# Nanobody substitutions at the surface of ribosomal protein bL21

The target was bL21 from Holospora, a protein of the large ribosomal subunit, and the binder was a nanobody.

Target sequence: MYTVLKTGGKQYRVEQGRFLDVERLPCSVGDVLNLDGWSIQLEGAVLPAKILAVSLGEIKSKKVLIFKKKRRHNYRRKRGHRQVLTRVRIESIEI

Starting nanobody: QVQLQESGGGLVQPGGSLRLSCSASGSVSSFNLAGWYRQALGKQRELVANIHSNGNIYYIDSVKGRFTISRDNAKNMVYLQMNSLKPEDTAVYFCNALIPPLGYNDEPGDYWGQGTQVTVSS

Structure prediction before any mutation:
Amino acid sequence: MYTVLKTGGKQYRVEQGRFLDVERLPCSVGDVLNLDGWSIQLEGAVLPAKILAVSLGEIKSKKVLIFKKKRRHNYRRKRGHRQVLTRVRIESIEI
Amino acid sequence: QVQLQESGGGLVQPGGSLRLSCSASGSVSSFNLAGWYRQALGKQRELVANIHSNGNIYYIDSVKGRFTISRDNAKNMVYLQMNSLKPEDTAVYFCNALIPPLGYNDEPGDYWGQGTQVTVSS
Repeated sequence: MYTVLKTGGKQYRVEQGRFLDVERLPCSVGDVLNLDGWSIQLEGAVLPAKILAVSLGEIKSKKVLIFKKKRRHNYRRKRGHRQVLTRVRIESIEI
Repeated sequence: QVQLQESGGGLVQPGGSLRLSCSASGSVSSFNLAGWYRQALGKQRELVANIHSNGNIYYIDSVKGRFTISRDNAKNMVYLQMNSLKPEDTAVYFCNALIPPLGYNDEPGDYWGQGTQVTVSS
């Protein structure tokens, strides 16, 4: 059996007590989030799941430099980009 | 490196009050997020309340208006004042503290105490 969290148009495999970084959610640090997902049973049945999580706040993803030219330094700004994610801890999974 | 110890549990009658305390020992600079959880016999552990270093506080609906979480950052203490206790509040109560990651890819430090029994019975 495993559980899939769906949020922000993405899917994440989750377990109680695990931390993960998801697409940004409208929440503050410490907020309790009721998220939706599915539990995939050992026999293959798919059941809706309610996933309780605690927000740990916003975190920036690993810096990604997007640079497509031949590395000439011609005053063009190269800008690091980090997506803003919400870090959560999975508190419980209810089927 | 960090150890949490709860105290203040016990047996009380319905409508009674208890105050739980959680102390941290070891090399603790501060809690980023601290909270209380409880686990009743045969049930999963559930969040009761948490408090962030910025002052934000959360309670589950079943304890709102009855429980008050607070912290003393200078002493690395977290408290849970429990009033108007009900039999359904009977559980082992655990203190939890989260310390933010030092590096970008580090997982938060997740610390738990051993628990203190709270029993509400006539």

The target site lay mainly on strands, combining nonpolar F19, V32, V54, L56 and I59 with charged R87, R89 and E91, and extended to loop residue V29. Both chains are numbered sequentially, without an antibody numbering scheme. All structures and outcomes here came from computation, and no affinity was measured. Each design was built from, and compared with, the working design, the best up to that point.

## Y104E and P108E

With Y104E and P108E in CDR3, predicted affinity was lower. Y104 had rested against target K60 and K62, and P108 against F19 and R87. Glutamate might seem suited to such basic neighbors, but the variant could not be placed reliably.

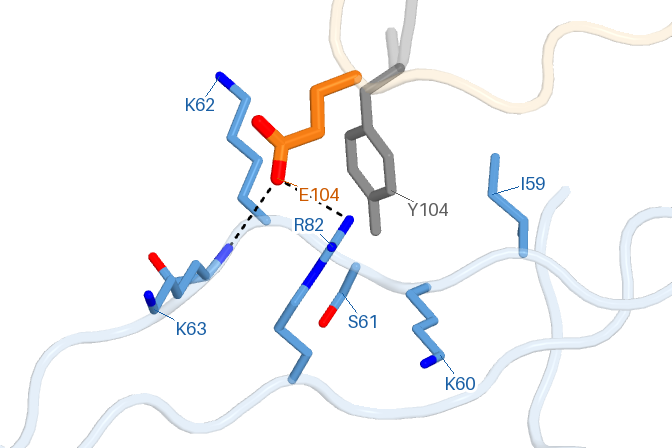
Y104E near target K60, K62 and R82, with the old side chain gray, the new one orange and target residues blue. Each close-up shows one of several predicted models, with close polar atoms joined by dashes; the text goes by what most predictions agree on, which may be fewer bonds.

## Y104K and P108D

The pair Y104K and P108D was predicted to be damaging. The binding geometry was again uncertain. Since either charge at position 104 gave this result, the lost tyrosine and proline rings may have mattered more than charge.

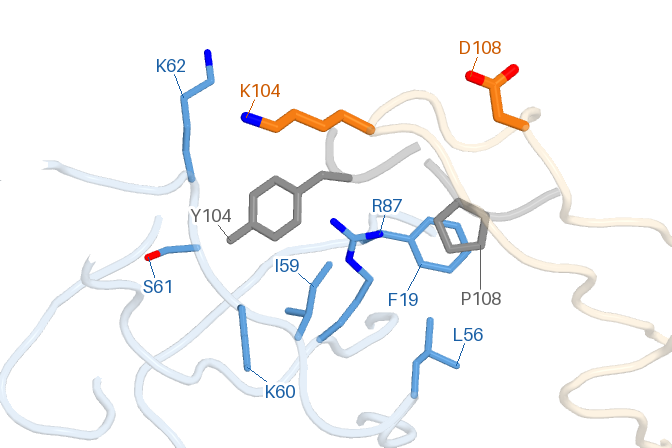
Y104K and P108D, overlaid on the earlier pose, near target F19, K60, K62 and R87.

## L33V

Computed binding went up with L33V in CDR1. Leucine had contacted target G30, whereas valine also reached V29, and binder P101 gained contact with target R87. The shorter branched side chain probably let the surfaces sit closer. L33V entered the working design.

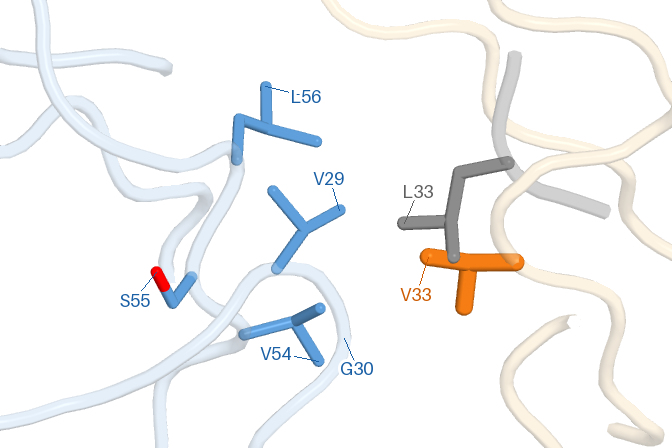
L33V beside target V29, G30, V54 and L56.

## L98F

L98F in CDR3 was predicted to bind much more weakly. Leucine had lain against target L56 and R89, and no dependable arrangement emerged with phenylalanine. A rigid aromatic ring may fit this spot poorly despite being nonpolar.

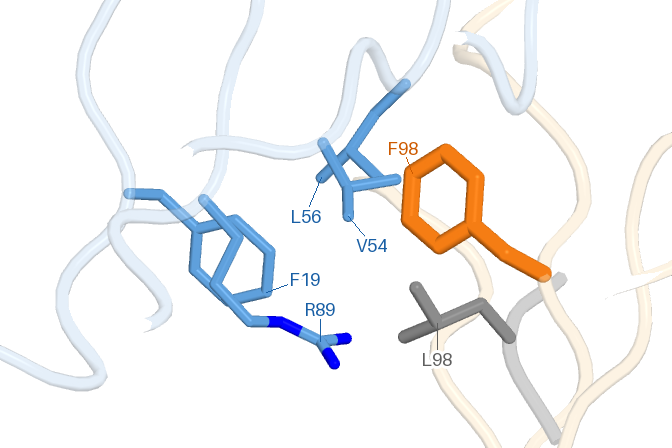
L98F among target F19, V54, L56 and R89.

## N32T and H52S

Together, N32T in CDR1 and H52S in CDR2 were predicted to be advantageous. Position 32 only grazed target V29 before and after. H52 had contacted V29 and hydrogen-bonded to its backbone, while the smaller serine sat against G30.

Binder N50 gained contact with target V32, and binder N56 a hydrogen bond to target D31, suggesting that CDR2 had settled more snugly. Both substitutions were kept, their separate contributions unknown.

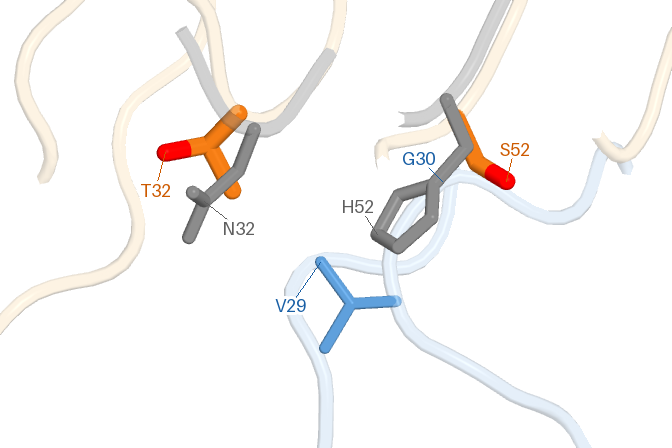
H52S and N32T near target V29 and G30.

## N96T and G103I

Computed binding went down sharply with N96T and G103I in CDR3. N96 had hydrogen-bonded to target R89, and G103 had only brushed I59. The variant had no credible placement. Threonine may be too short for that bond, and isoleucine would restrict a backbone that glycine left flexible.

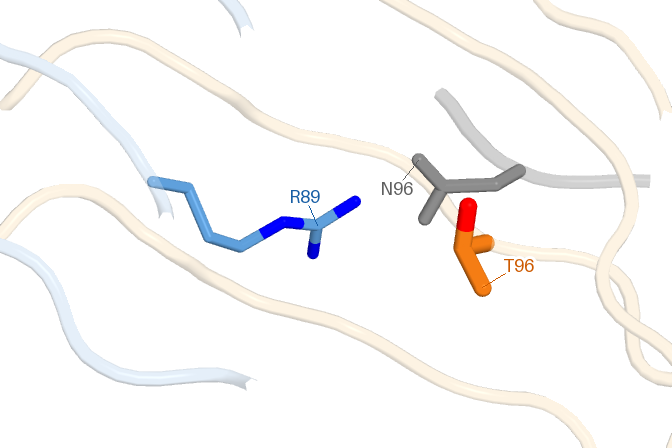
N96T beside target R89.

## N96Q and G103P

Predicted affinity was also far lower with N96Q and G103P, and the complex was poorly defined. Glutamine retained an amide, but its extra length could have misaligned it with target R89. Proline's constraint on the loop was an equally plausible cause.

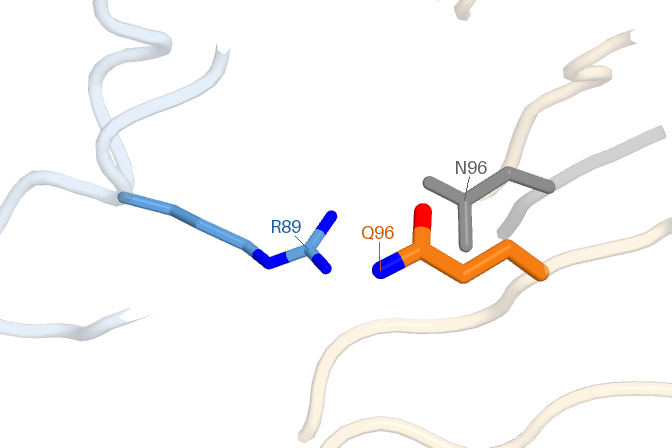
N96Q beside target R89.

## N96L and D106E

N96L with D106E in CDR3 was expected to hurt greatly. Leucine could not hydrogen-bond to target R89 and made no stable contact. E106 preserved the backbone hydrogen bond to R87, which required no particular side chain.

Binder V33 moved from target V29 and G30 to V54, and binder N50 lost its bond to the G30 backbone. Loss of the asparagine was the likelier cause, although it was never replaced alone.

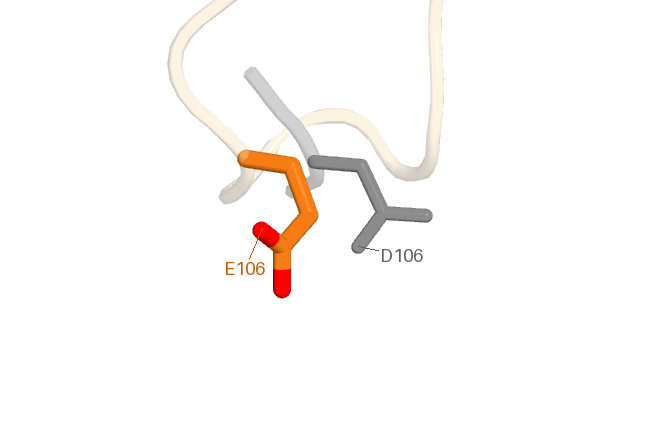
D106E, with no target residue close enough to be shown.

## P101Y and P108Y

The design carrying P101Y and P108Y in CDR3 was predicted to bind more weakly. P101 had contacted target R87, but Y101 found no lasting partner. Y108 kept the proline's contact with L56 and lost F19. The added bulk thus seemed to bring no useful packing.

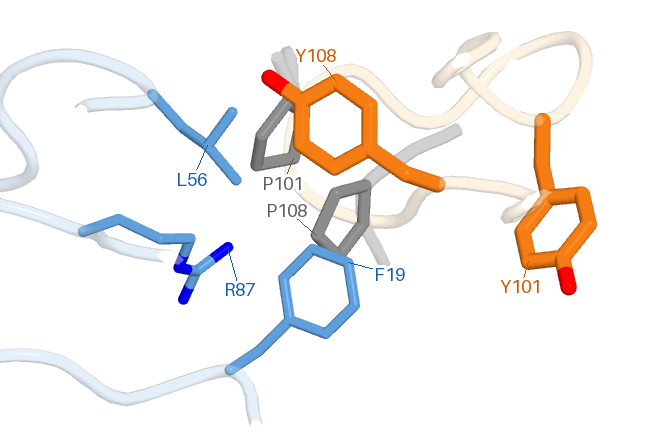
P108Y and P101Y near target F19, L56 and R87.

## N50D and Y104H

Combining N50D in CDR2 with Y104H was predicted to be severely damaging. N50 had contacted target V32 and hydrogen-bonded to the G30 backbone. Y104 had lain against I59 and K62, with a backbone bond to R87.

The variant's position was unresolved. Aspartate lacks the amide donor and would bring negative charge near target D31, while histidine offers less packing surface. Either could have contributed.

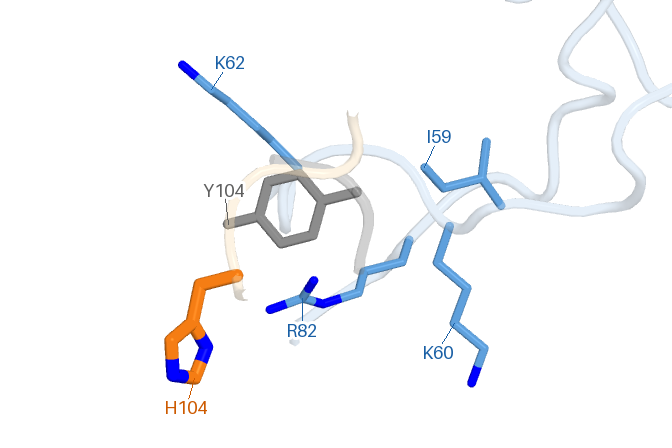
Y104H, superimposed on the earlier pose, near target I59, K60, K62 and R82.

## P108D

On its own, P108D lowered predicted affinity. Proline had nestled against target F19 and L56, but aspartate held no consistent contact, and binder V33 lost target V29 and G30. A carboxylate presumably suited this nonpolar patch poorly and left the loop less constrained.

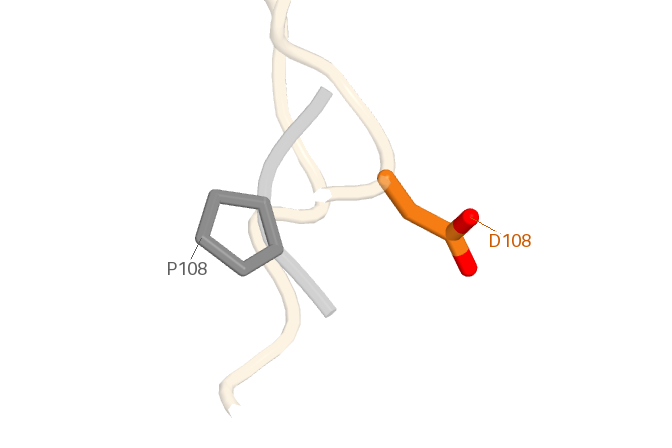
P108D, with the previous binder overlaid on the new pose and no target residue near enough to draw.

## Y58K and P108A

Computed binding went far down with Y58K in CDR2 and P108A. Y58 had covered target V32 and L52, and P108 had met F19 and L56. No convincing complex was obtained, perhaps because both nonpolar patches lost a ring to pack against.

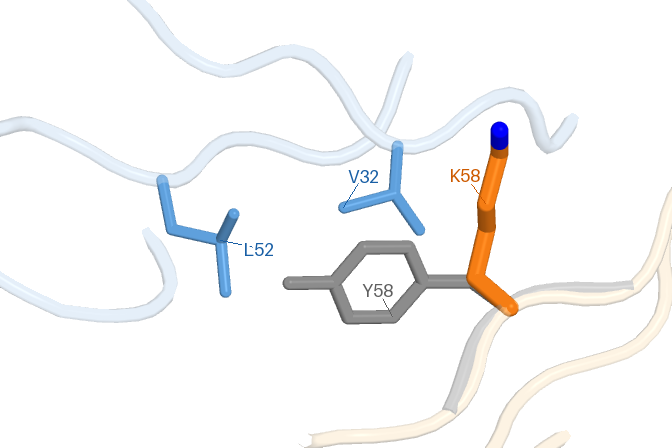
Y58K, laid over the earlier pose, near target V32 and L52.

## L98F with T32 and S52 present

In this later background, L98F was again predicted to bind far more weakly. Leucine had contacted target F19, V54, L56 and R89, but phenylalanine retained only L56. Binder P100 lost target L56, and Y104 lost I59 and its bond to R87. The larger ring appeared to dislodge neighboring parts of CDR3.

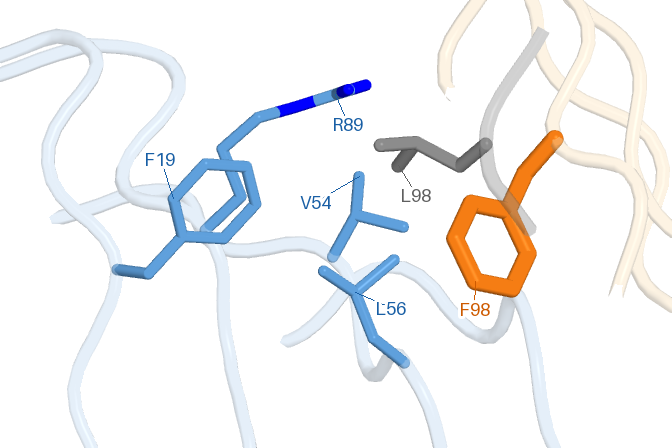
L98F surrounded by target F19, V54, L56 and R89.

## P108V

P108V was expected to hurt binding. Valine kept the contacts with target F19 and L56, so local packing did not explain the result. Binder V33, N50 and S52 lost contacts with target V29, V32 and G30, respectively, hinting that proline's backbone restraint helped orient the whole nanobody.

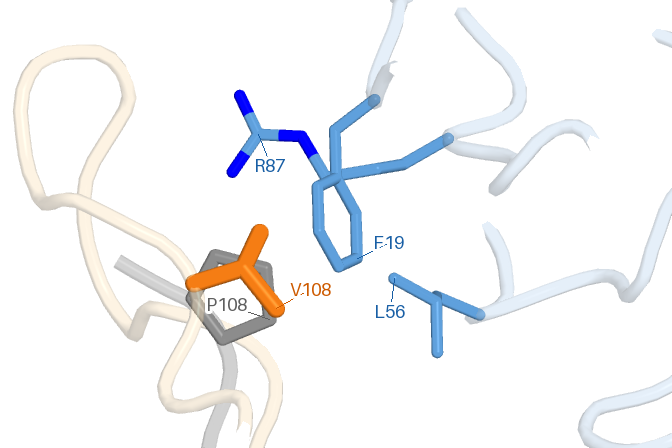
P108V near target F19, L56 and R87.

## D110Q

Predicted affinity was lower with D110Q in CDR3. Contact with target F19 persisted, but the salt bridge to R89 became a hydrogen bond from a neutral amide. Contacts elsewhere also shifted. The arginine evidently favored a charged partner here.

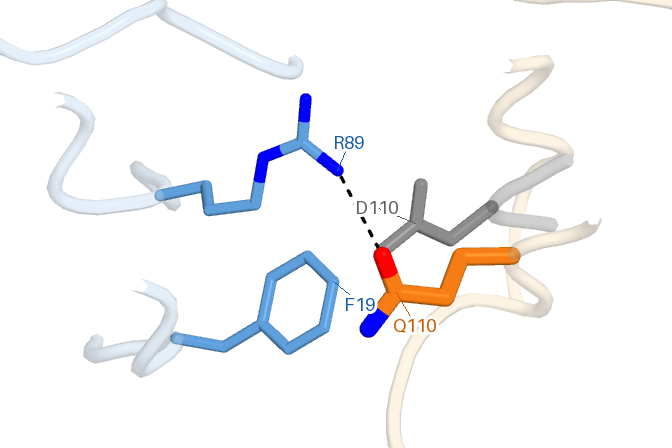
D110Q beside target F19 and R89.

## P100A and P101N

Computed binding went up greatly with P100A and P101N in CDR3. P100 had contacted target V29 and L56. Alanine kept L56 and formed a backbone hydrogen bond to R87, while position 101 moved from R87 to I59. Binder T32 and V33 gained target L56, and V33 exchanged V29 and G30 for V54.

Replacing the prolines restored backbone NH groups and probably freed the loop to align with the target strand. Both substitutions were kept, and neither could be credited alone.

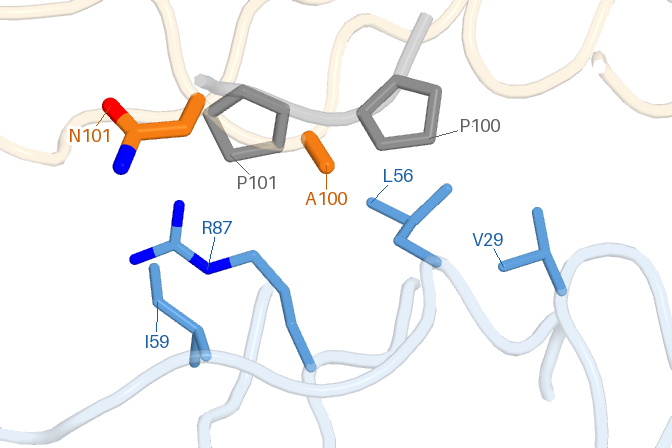
P100A and P101N near target V29, L56, I59 and R87.

## The final design

The best design overall carried N32T, L33V, H52S, P100A and P101N. Its modelled interface was confident, and its predicted affinity was far higher than that of the starting nanobody.

Final nanobody: QVQLQESGGGLVQPGGSLRLSCSASGSVSSFTVAGWYRQALGKQRELVANISSNGNIYYIDSVKGRFTISRDNAKNMVYLQMNSLKPEDTAVYFCNALIANLGYNDEPGDYWGQGTQVTVSS

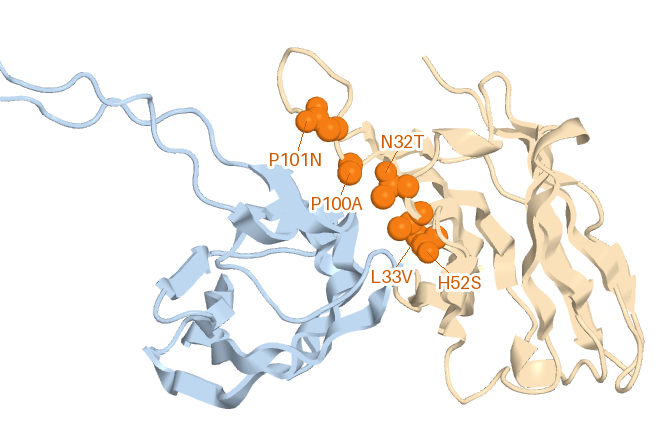
The final complex, with the target pale blue, the binder pale orange and side chains that differ from the start as orange spheres.

## What the predictions favored

The nonpolar patch formed by target F19, V54 and L56 favored compact side chains: binder V33, L98 and P108. Target R89 was met by the D110 carboxylate and by hydrogen bonds from N96 and framework Y37, which also bonded to E91 but was never varied.

Target R87 took backbone hydrogen bonds from binder A100 and D106, and D106 also formed a salt bridge with R82. In CDR2, small polar S52 and N56 bonded to the target V29 backbone, while aromatic Y58 covered V32.

The predictions argued against phenylalanine at binder position 98, neutralizing D110, or replacing P108. Changes at N50, Y58, N96, G103 and Y104 also fared poorly, though only in pairs. Proline's value depended on its position: the predictions favored keeping it at 108 and jointly replacing it with alanine and asparagine at 100 and 101.